Biochemist: The target is a DUF86 domain-containing protein from a Chloroflexota bacterium: MMPKDDTVYLREILDCLALIEEYVAGVSYETFLRERMRRDAVIKQIENVGEAARKLSKDFRKQHFEVPWVQIIAMRHVATHEYSSLDWKVVWDTATLDIAPLKEAIQKILAQG

The starting minibinder is: MMEDHAKFVRVLREYLTEAEIGRLHEKMIEFVEAEAAGEPPPPFTEDEIEALEAGPEFNPDIVGRILEALRR

Computed backbone of the complex, before any changes:
Amino acid sequence: MMPKDDTVYLREILDCLALIEEYVAGVSYETFLRERMRRDAVIKQIENVGEAARKLSKDFRKQHFEVPWVQIIAMRHVATHEYSSLDWKVVWDTATLDIAPLKEAIQKILAQG
Amino acid sequence: MMEDHAKFVRVLREYLTEAEIGRLHEKMIEFVEAEAAGEPPPPFTEDEIEALEAGPEFNPDIVGRILEALRR
């Protein structure tokens, strides 16, 4: 049984991941590069995912080390610190390749609890 | 990121118990957070060093390199 706070954070992560998927659905990389408001929205949700993952209990993250919590939490810093020199291809690859498998992993954990 | 991480964990399981992997994972988070804050990496505790060194299959050169980097 998971602590109530961890469940809240996991659902926050899922909500943010779903928003990222929505923001890039049917969008080309060229459109992504042209639309600053879309890029800002994706970056904000990437930050939110990392912050929610940081707030998970240490015991929970240790128990579920099959999820790359280090990389997820680190996403906060790439999006924030490097904005003016950001490699938008990395942001795009995160949003289009990494988000769906991560969402599936989190959903699986919640289904087991 | 999930596939690369799964391969990394599979290698670690050859040398570390599940509990040790979990502790290592948390320590890596501490390193990432310290680096982002512009702070020196937190030292490994004596218990953490002993856990890393106790694995008979663990490469001692990797542990030594980590300890050297922490001392600068």

Structural biologist: Every structure and binding outcome here is a computer prediction, not a measurement.

Biochemist: Can changing the binder's glutamate 18 to glutamine, glutamate 26 to alanine and glutamate 33 to tyrosine be regarded as beneficial?

Structural biologist: No, it is predicted to be highly detrimental. The model cannot place the variant reliably. In the parent, our best design so far, these helix 2 residues meet the target: Glu18 lies against Phe65, while Glu26 and Glu33 form salt bridges with Arg61 and Arg76. Removing acids from that basic surface probably hurts.

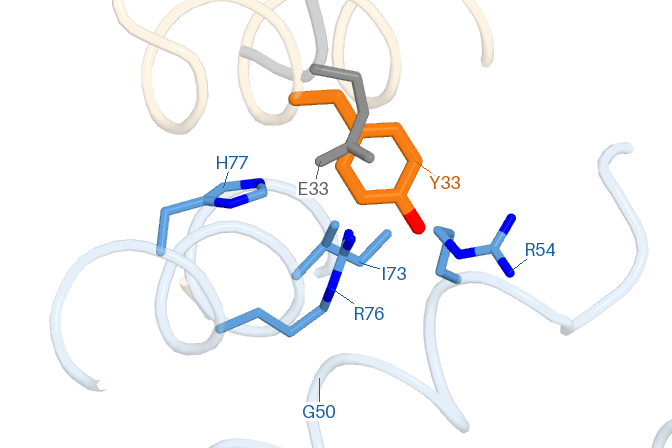
Glutamate 33 to tyrosine, overlaid on the parent's pose near Arg54, Arg76 and His77, with the old side chain gray, the new orange and target residues blue. In every panel, a dashed line is a polar contact in that particular model; the discussion ignores those that don't recur across predictions.

Biochemist: Is binding gained or reduced with glutamate 18 to lysine, isoleucine 21 to tyrosine, glutamate 26 to arginine and glutamate 30 to tyrosine?

Structural biologist: Sharply reduced, the model predicts, with no dependable pose. Arg26 would bring positive charge toward the target's Lys58, Arg61 and Lys62, suggesting repulsion. Tyr21 might also crowd the target's Phe65.

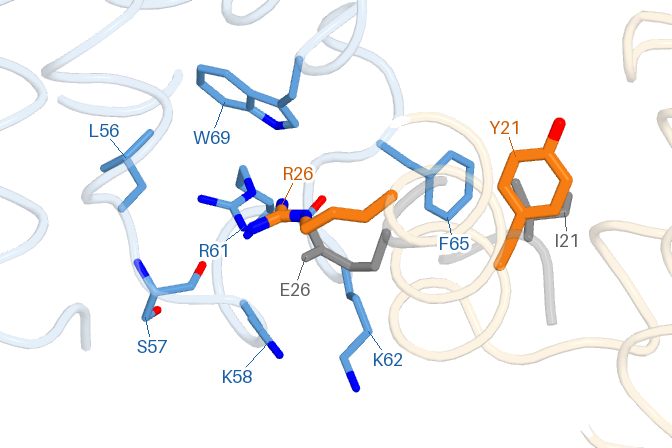
Glutamate 26 to arginine and isoleucine 21 to tyrosine, overlaid on the parent's pose near target Lys58, Arg61, Lys62 and Phe65.

Biochemist: True or false: histidine 5 to asparagine, valine 9 to isoleucine, glycine 22 to alanine and asparagine 59 to isoleucine would boost affinity.

Structural biologist: True, predicted affinity rises, and this becomes the parent. In helix 1, Asn5 keeps histidine's hydrogen bond to the target's Phe65 backbone and adds one to Glu66, while Ile9 still meets Phe65. Ala22 now rests against target Lys62, and Ile59, in a loop, reaches target Gln71. These gains may outweigh some lost contacts at binder Glu18 and His25, but no single substitution can take credit.

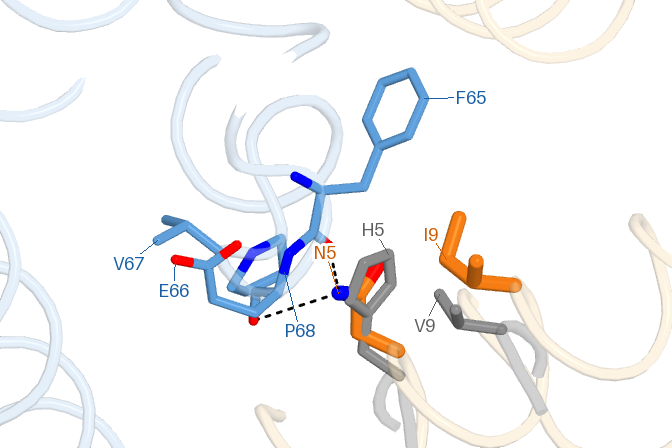
Histidine 5 to asparagine and valine 9 to isoleucine beside target Phe65, Glu66, Val67 and Pro68.

Biochemist: Would swapping the parent for a variant with methionine 1 to phenylalanine, isoleucine 9 to methionine, glutamate 26 to glutamine and valine 32 to glutamine improve our hit?

Structural biologist: No, a major predicted setback, leaving the binding mode uncertain. Gln26 cannot form the salt bridge to target Arg61, and a rigid ring may fit poorly where Met1 lies among target Pro68, Gln71 and Asp98.

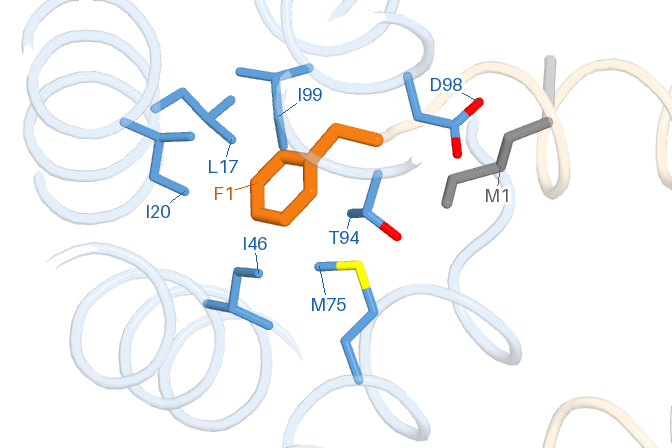
Methionine 1 to phenylalanine, overlaid on the parent's pose near target Met75, Thr94 and Asp98.

Biochemist: Does arginine 23 to glutamate do anything to binding at all?

Structural biologist: Yes, it strengthens predicted binding, and we carry it forward. Arg23, in helix 2, makes no lasting contact, whereas Glu23 forms a salt bridge with the target's Lys62. Binder His25 also regains contact with target Pro68. This lone substitution earns the credit, probably through better charge matching.

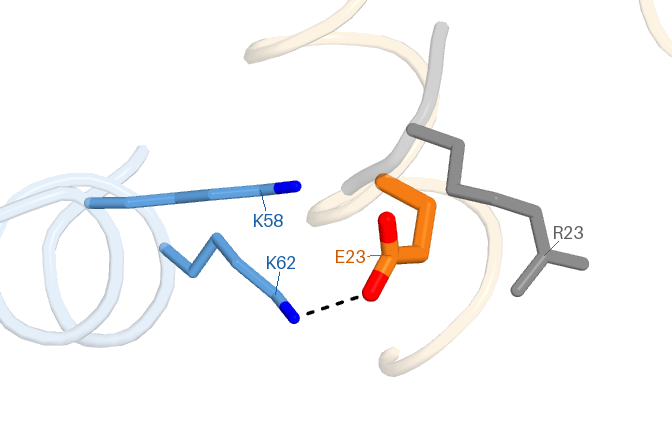
Arginine 23 to glutamate beside target Lys58 and Lys62.

Biochemist: Are methionine 2 to arginine, isoleucine 29 to glutamate and glutamate 33 to tryptophan beneficial together?

Structural biologist: No, they are predicted to be very detrimental, and no convincing complex emerges. Met2 normally covers the target's Pro68, Pro101, Leu102 and Ala105, and Ile29 its Trp69, Val70 and Ile73. Burying charges on these hydrophobic patches is probably costly, and Trp33 cannot form the salt bridge to target Arg76.

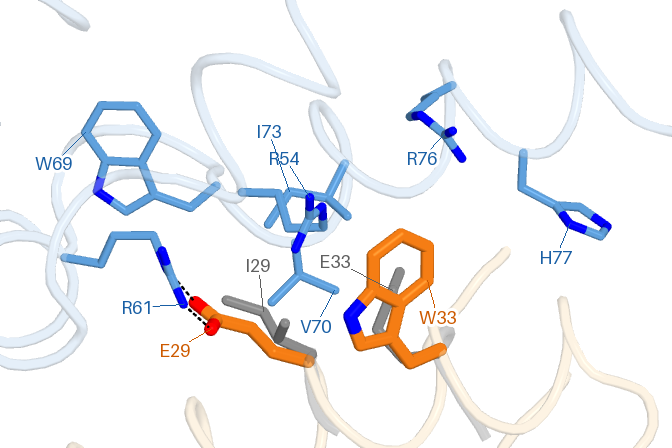
Isoleucine 29 to glutamate and glutamate 33 to tryptophan near target Trp69, Val70, Ile73 and Arg76.

Biochemist: Do we gain or lose binding with arginine 13 to glutamine, alanine 22 to aspartate, histidine 25 to tryptophan and alanine 36 to valine?

Structural biologist: We lose a great deal, by prediction. His25 fits against the target's Phe65, Pro68, Trp69 and Val70, hydrogen bonding to the Trp69 backbone. Trp25, perhaps too bulky, keeps only Val70. Asp22 pairs with target Lys62, but Glu23 loses that bridge, and Val36 only grazes target His77.

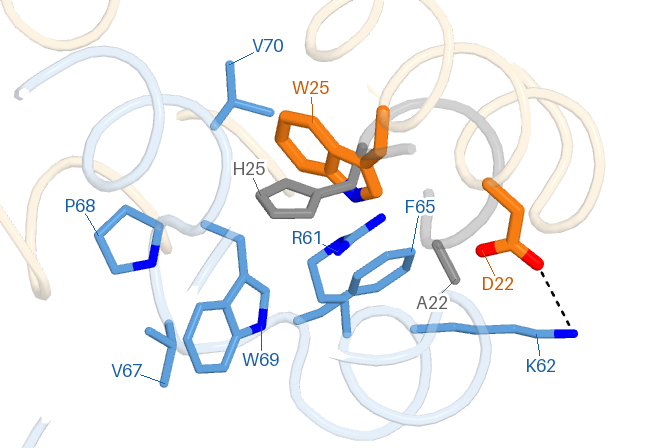
Histidine 25 to tryptophan and alanine 22 to aspartate near target Lys62, Phe65, Trp69 and Val70.

Biochemist: True or false: methionine 1 to histidine, glutamate 18 to methionine and alanine 22 to tyrosine would raise affinity.

Structural biologist: False; computed affinity falls steeply. Met18 and Tyr22 both touch the target's Phe65, but His1 retains only Asp98, giving up Pro68, Gln71 and Met75. Binder Met2 also leaves target Pro101, Leu102 and Ala105, suggesting a poorly seated N-terminus.

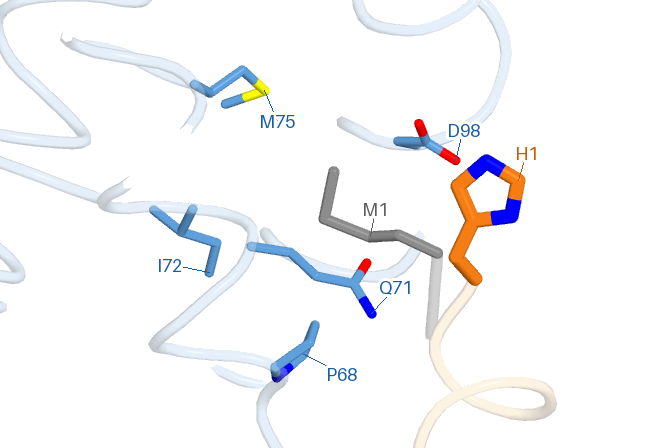
Methionine 1 to histidine near target Pro68, Gln71, Met75 and Asp98.

Biochemist: Would isoleucine 21 to methionine, glutamate 23 to aspartate and valine 32 to threonine improve on the parent?

Structural biologist: No, the model predicts a large setback. Yet Met21 still meets the target's Phe65, Asp23 still pairs with Lys62, and Thr32 still touches Ala74. Asp23 packs less against that lysine and binder Met2 loses target Ala105, but this hardly explains the size of the drop.

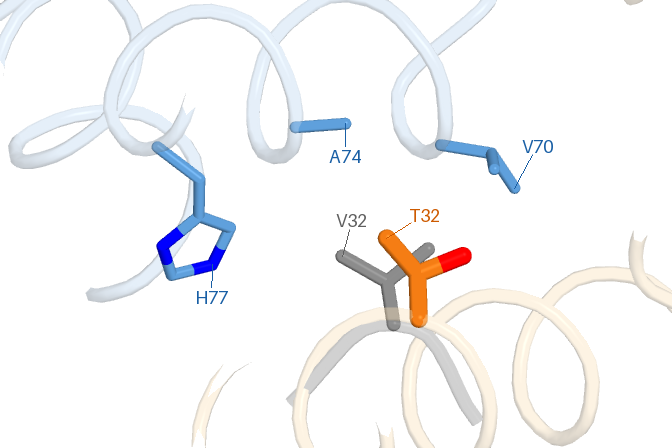
Valine 32 to threonine near target Val70, Ala74 and His77.

Biochemist: Do valine 11 to alanine, isoleucine 21 to valine and proline 56 to histidine affect binding?

Structural biologist: Yes, they strengthen it in the model, giving a new parent. Val21 keeps isoleucine's contact with the target's Phe65. Positions 11 and 56, in helices 1 and 3, have no steady contact before or after. Binder Glu18 and Ile59 settle back against target Phe65 and Gln71, so the benefit may be indirect.

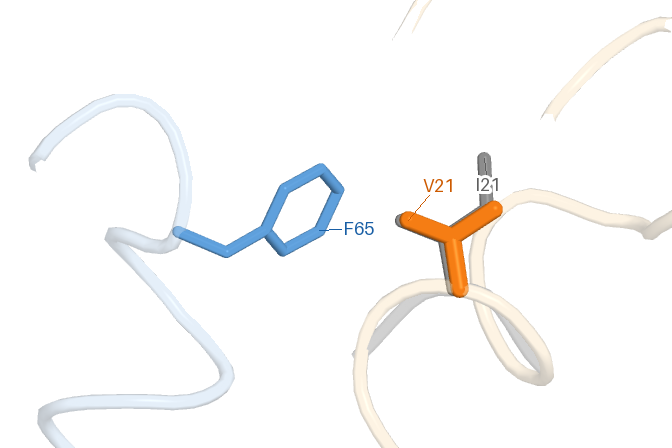
Isoleucine 21 to valine beside target Phe65.

Biochemist: Can isoleucine 9 to proline, glutamate 26 to lysine and glutamate 33 to glutamine be considered beneficial?

Structural biologist: No, the prediction is strongly detrimental, without a trustworthy pose. Neither Lys26 nor Gln33 can maintain the salt bridges to target Arg61 and Arg76, and proline may disrupt helix 1 where it meets target Phe65.

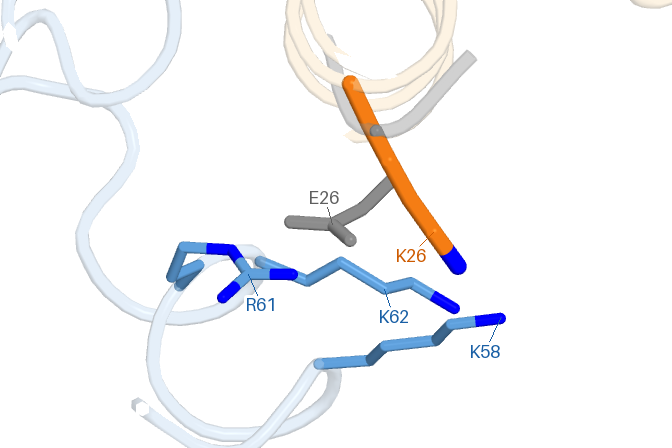
Glutamate 26 to lysine, overlaid on the parent's pose near target Lys58, Arg61 and Lys62.

Biochemist: Is binding gained or reduced with glutamate 23 to lysine, glutamate 26 to aspartate, methionine 28 to glutamine and alanine 36 to leucine?

Structural biologist: Greatly reduced, as modelled, and the placement is unreliable. Lys23 would face the like-charged target Lys62, Asp26 may be too short to reach target Arg61, and Gln28 offers target Val70 a polar partner instead of a hydrophobic one.

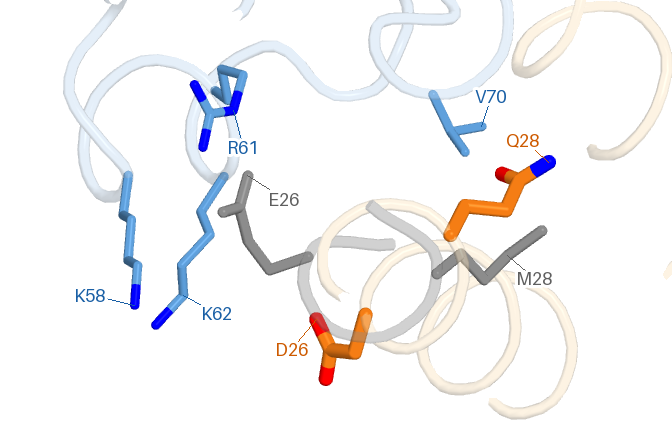
Glutamate 26 to aspartate and methionine 28 to glutamine, overlaid on the parent's pose near target Arg61 and Val70.

Biochemist: True or false: valine 21 to serine, isoleucine 29 to glutamine and valine 32 to tyrosine would increase affinity.

Structural biologist: False; predicted affinity drops substantially. Ser21 still touches target Phe65 and Tyr32 adds target His77, but Gln29 loses isoleucine's hold on target Arg61 and Trp69. Binder His25 also loses its backbone hydrogen bond, suggesting a loosened interface center.

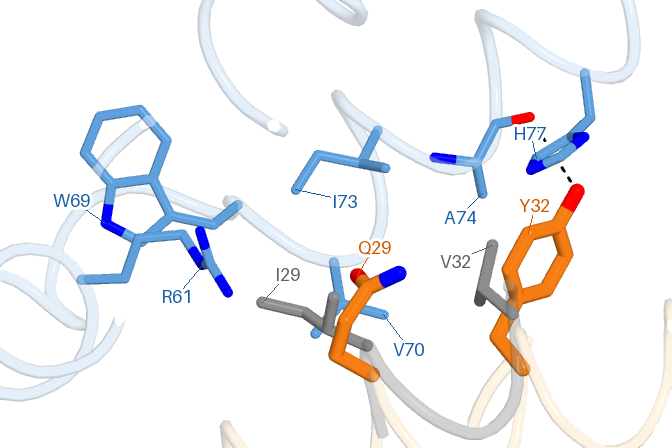
Isoleucine 29 to glutamine and valine 32 to tyrosine near target Arg61, Trp69, Ile73 and His77.

Biochemist: Would swapping in glutamate 18 to tyrosine improve our hit?

Structural biologist: No, it is predicted to be a lateral change, so the parent stays. Either side chain lies against the target's Phe65, and a new salt bridge from binder Glu30 to target Lys58 brings no evident gain. Position 18 seems not to need its charge.

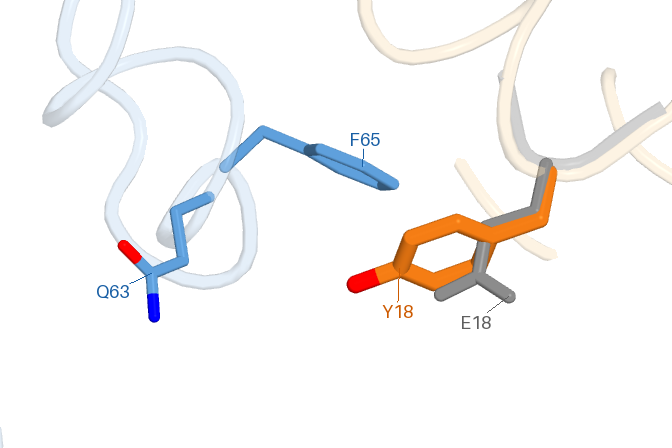
Glutamate 18 to tyrosine near target Gln63 and Phe65.

Biochemist: Do glutamate 23 to glutamine, glutamate 26 to proline and isoleucine 62 to leucine change binding at all?

Structural biologist: Yes, they weaken it severely in the prediction, which finds no credible arrangement. The acids paired with target Lys62 and Arg61 are gone, and proline may kink helix 2. That obscures any effect of Leu62 in helix 4, where isoleucine touches target Val70 and Gln71.

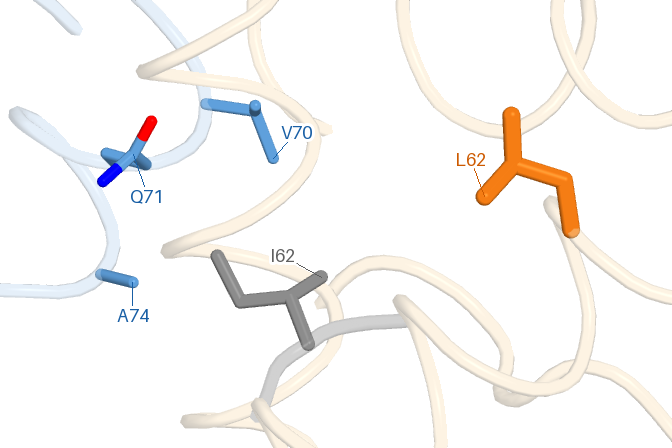
Isoleucine 62 to leucine, overlaid on the parent's pose near target Val70, Gln71 and Ala74.

Biochemist: Are isoleucine 9 to leucine, glutamate 18 to arginine, alanine 22 to valine and glutamate 33 to lysine beneficial?

Structural biologist: No, they are predicted to be highly detrimental. The first three still touch the target's Phe65, though binder Asn5 and His25 lose their contacts with it. Lys33 gives up the bridge to target Arg76 and sits near target Arg61, where repulsion is likely.

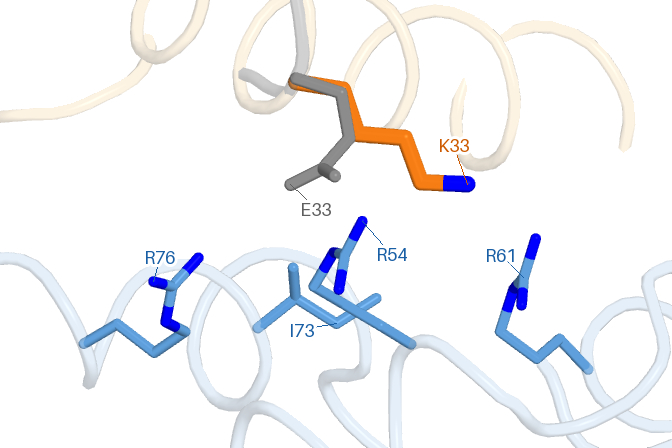
Glutamate 33 to lysine near target Arg54, Arg61 and Arg76.

Biochemist: Which design is best overall?

Structural biologist: The parent combining rounds 3, 5 and 10, confidently modelled and predicted to bind far better than the start: MMEDNAKFIRALREYLTEAEVAELHEKMIEFVEAEAAGEPPPPFTEDEIEALEAGHEFIPDIVGRILEALRR

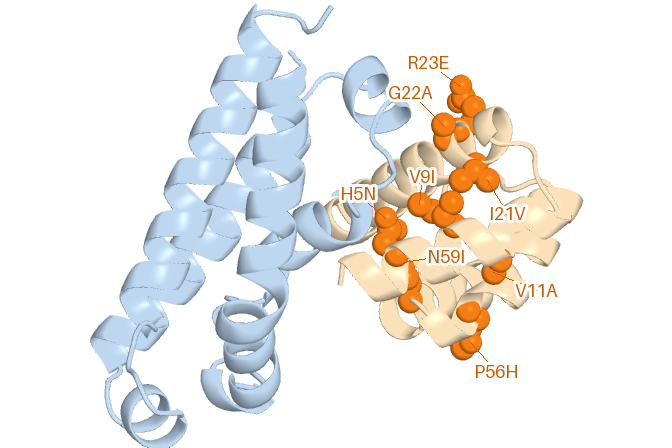
The final complex, target pale blue and binder pale orange, with side chains that differ from the start as orange spheres.

Biochemist: What does this target want from a binder?

Structural biologist: The predictions favor glutamates at binder positions 23, 26 and 33, facing the target's Lys62, Arg61 and Arg76. Between them, they favor His25 bonding to the target's Trp69 backbone, with hydrophobic Met28, Ile29 and Val32 covering the target's Trp69 to Ala74 stretch. Binder Ile9, Val21 and Ala22 surround target Phe65, Asn5 bonds to its backbone, and Met1 and Met2 seat the N-terminus by target Pro68.

They disfavor positive charge facing the basic patch, polar replacements on the hydrophobic center, extra bulk at 25 and prolines within the contacting helices. Every variant replacing Glu26 loses a reliable pose, but never with that substitution alone. Only positions 18 and 23 are changed in isolation, so the other preferences remain inferences.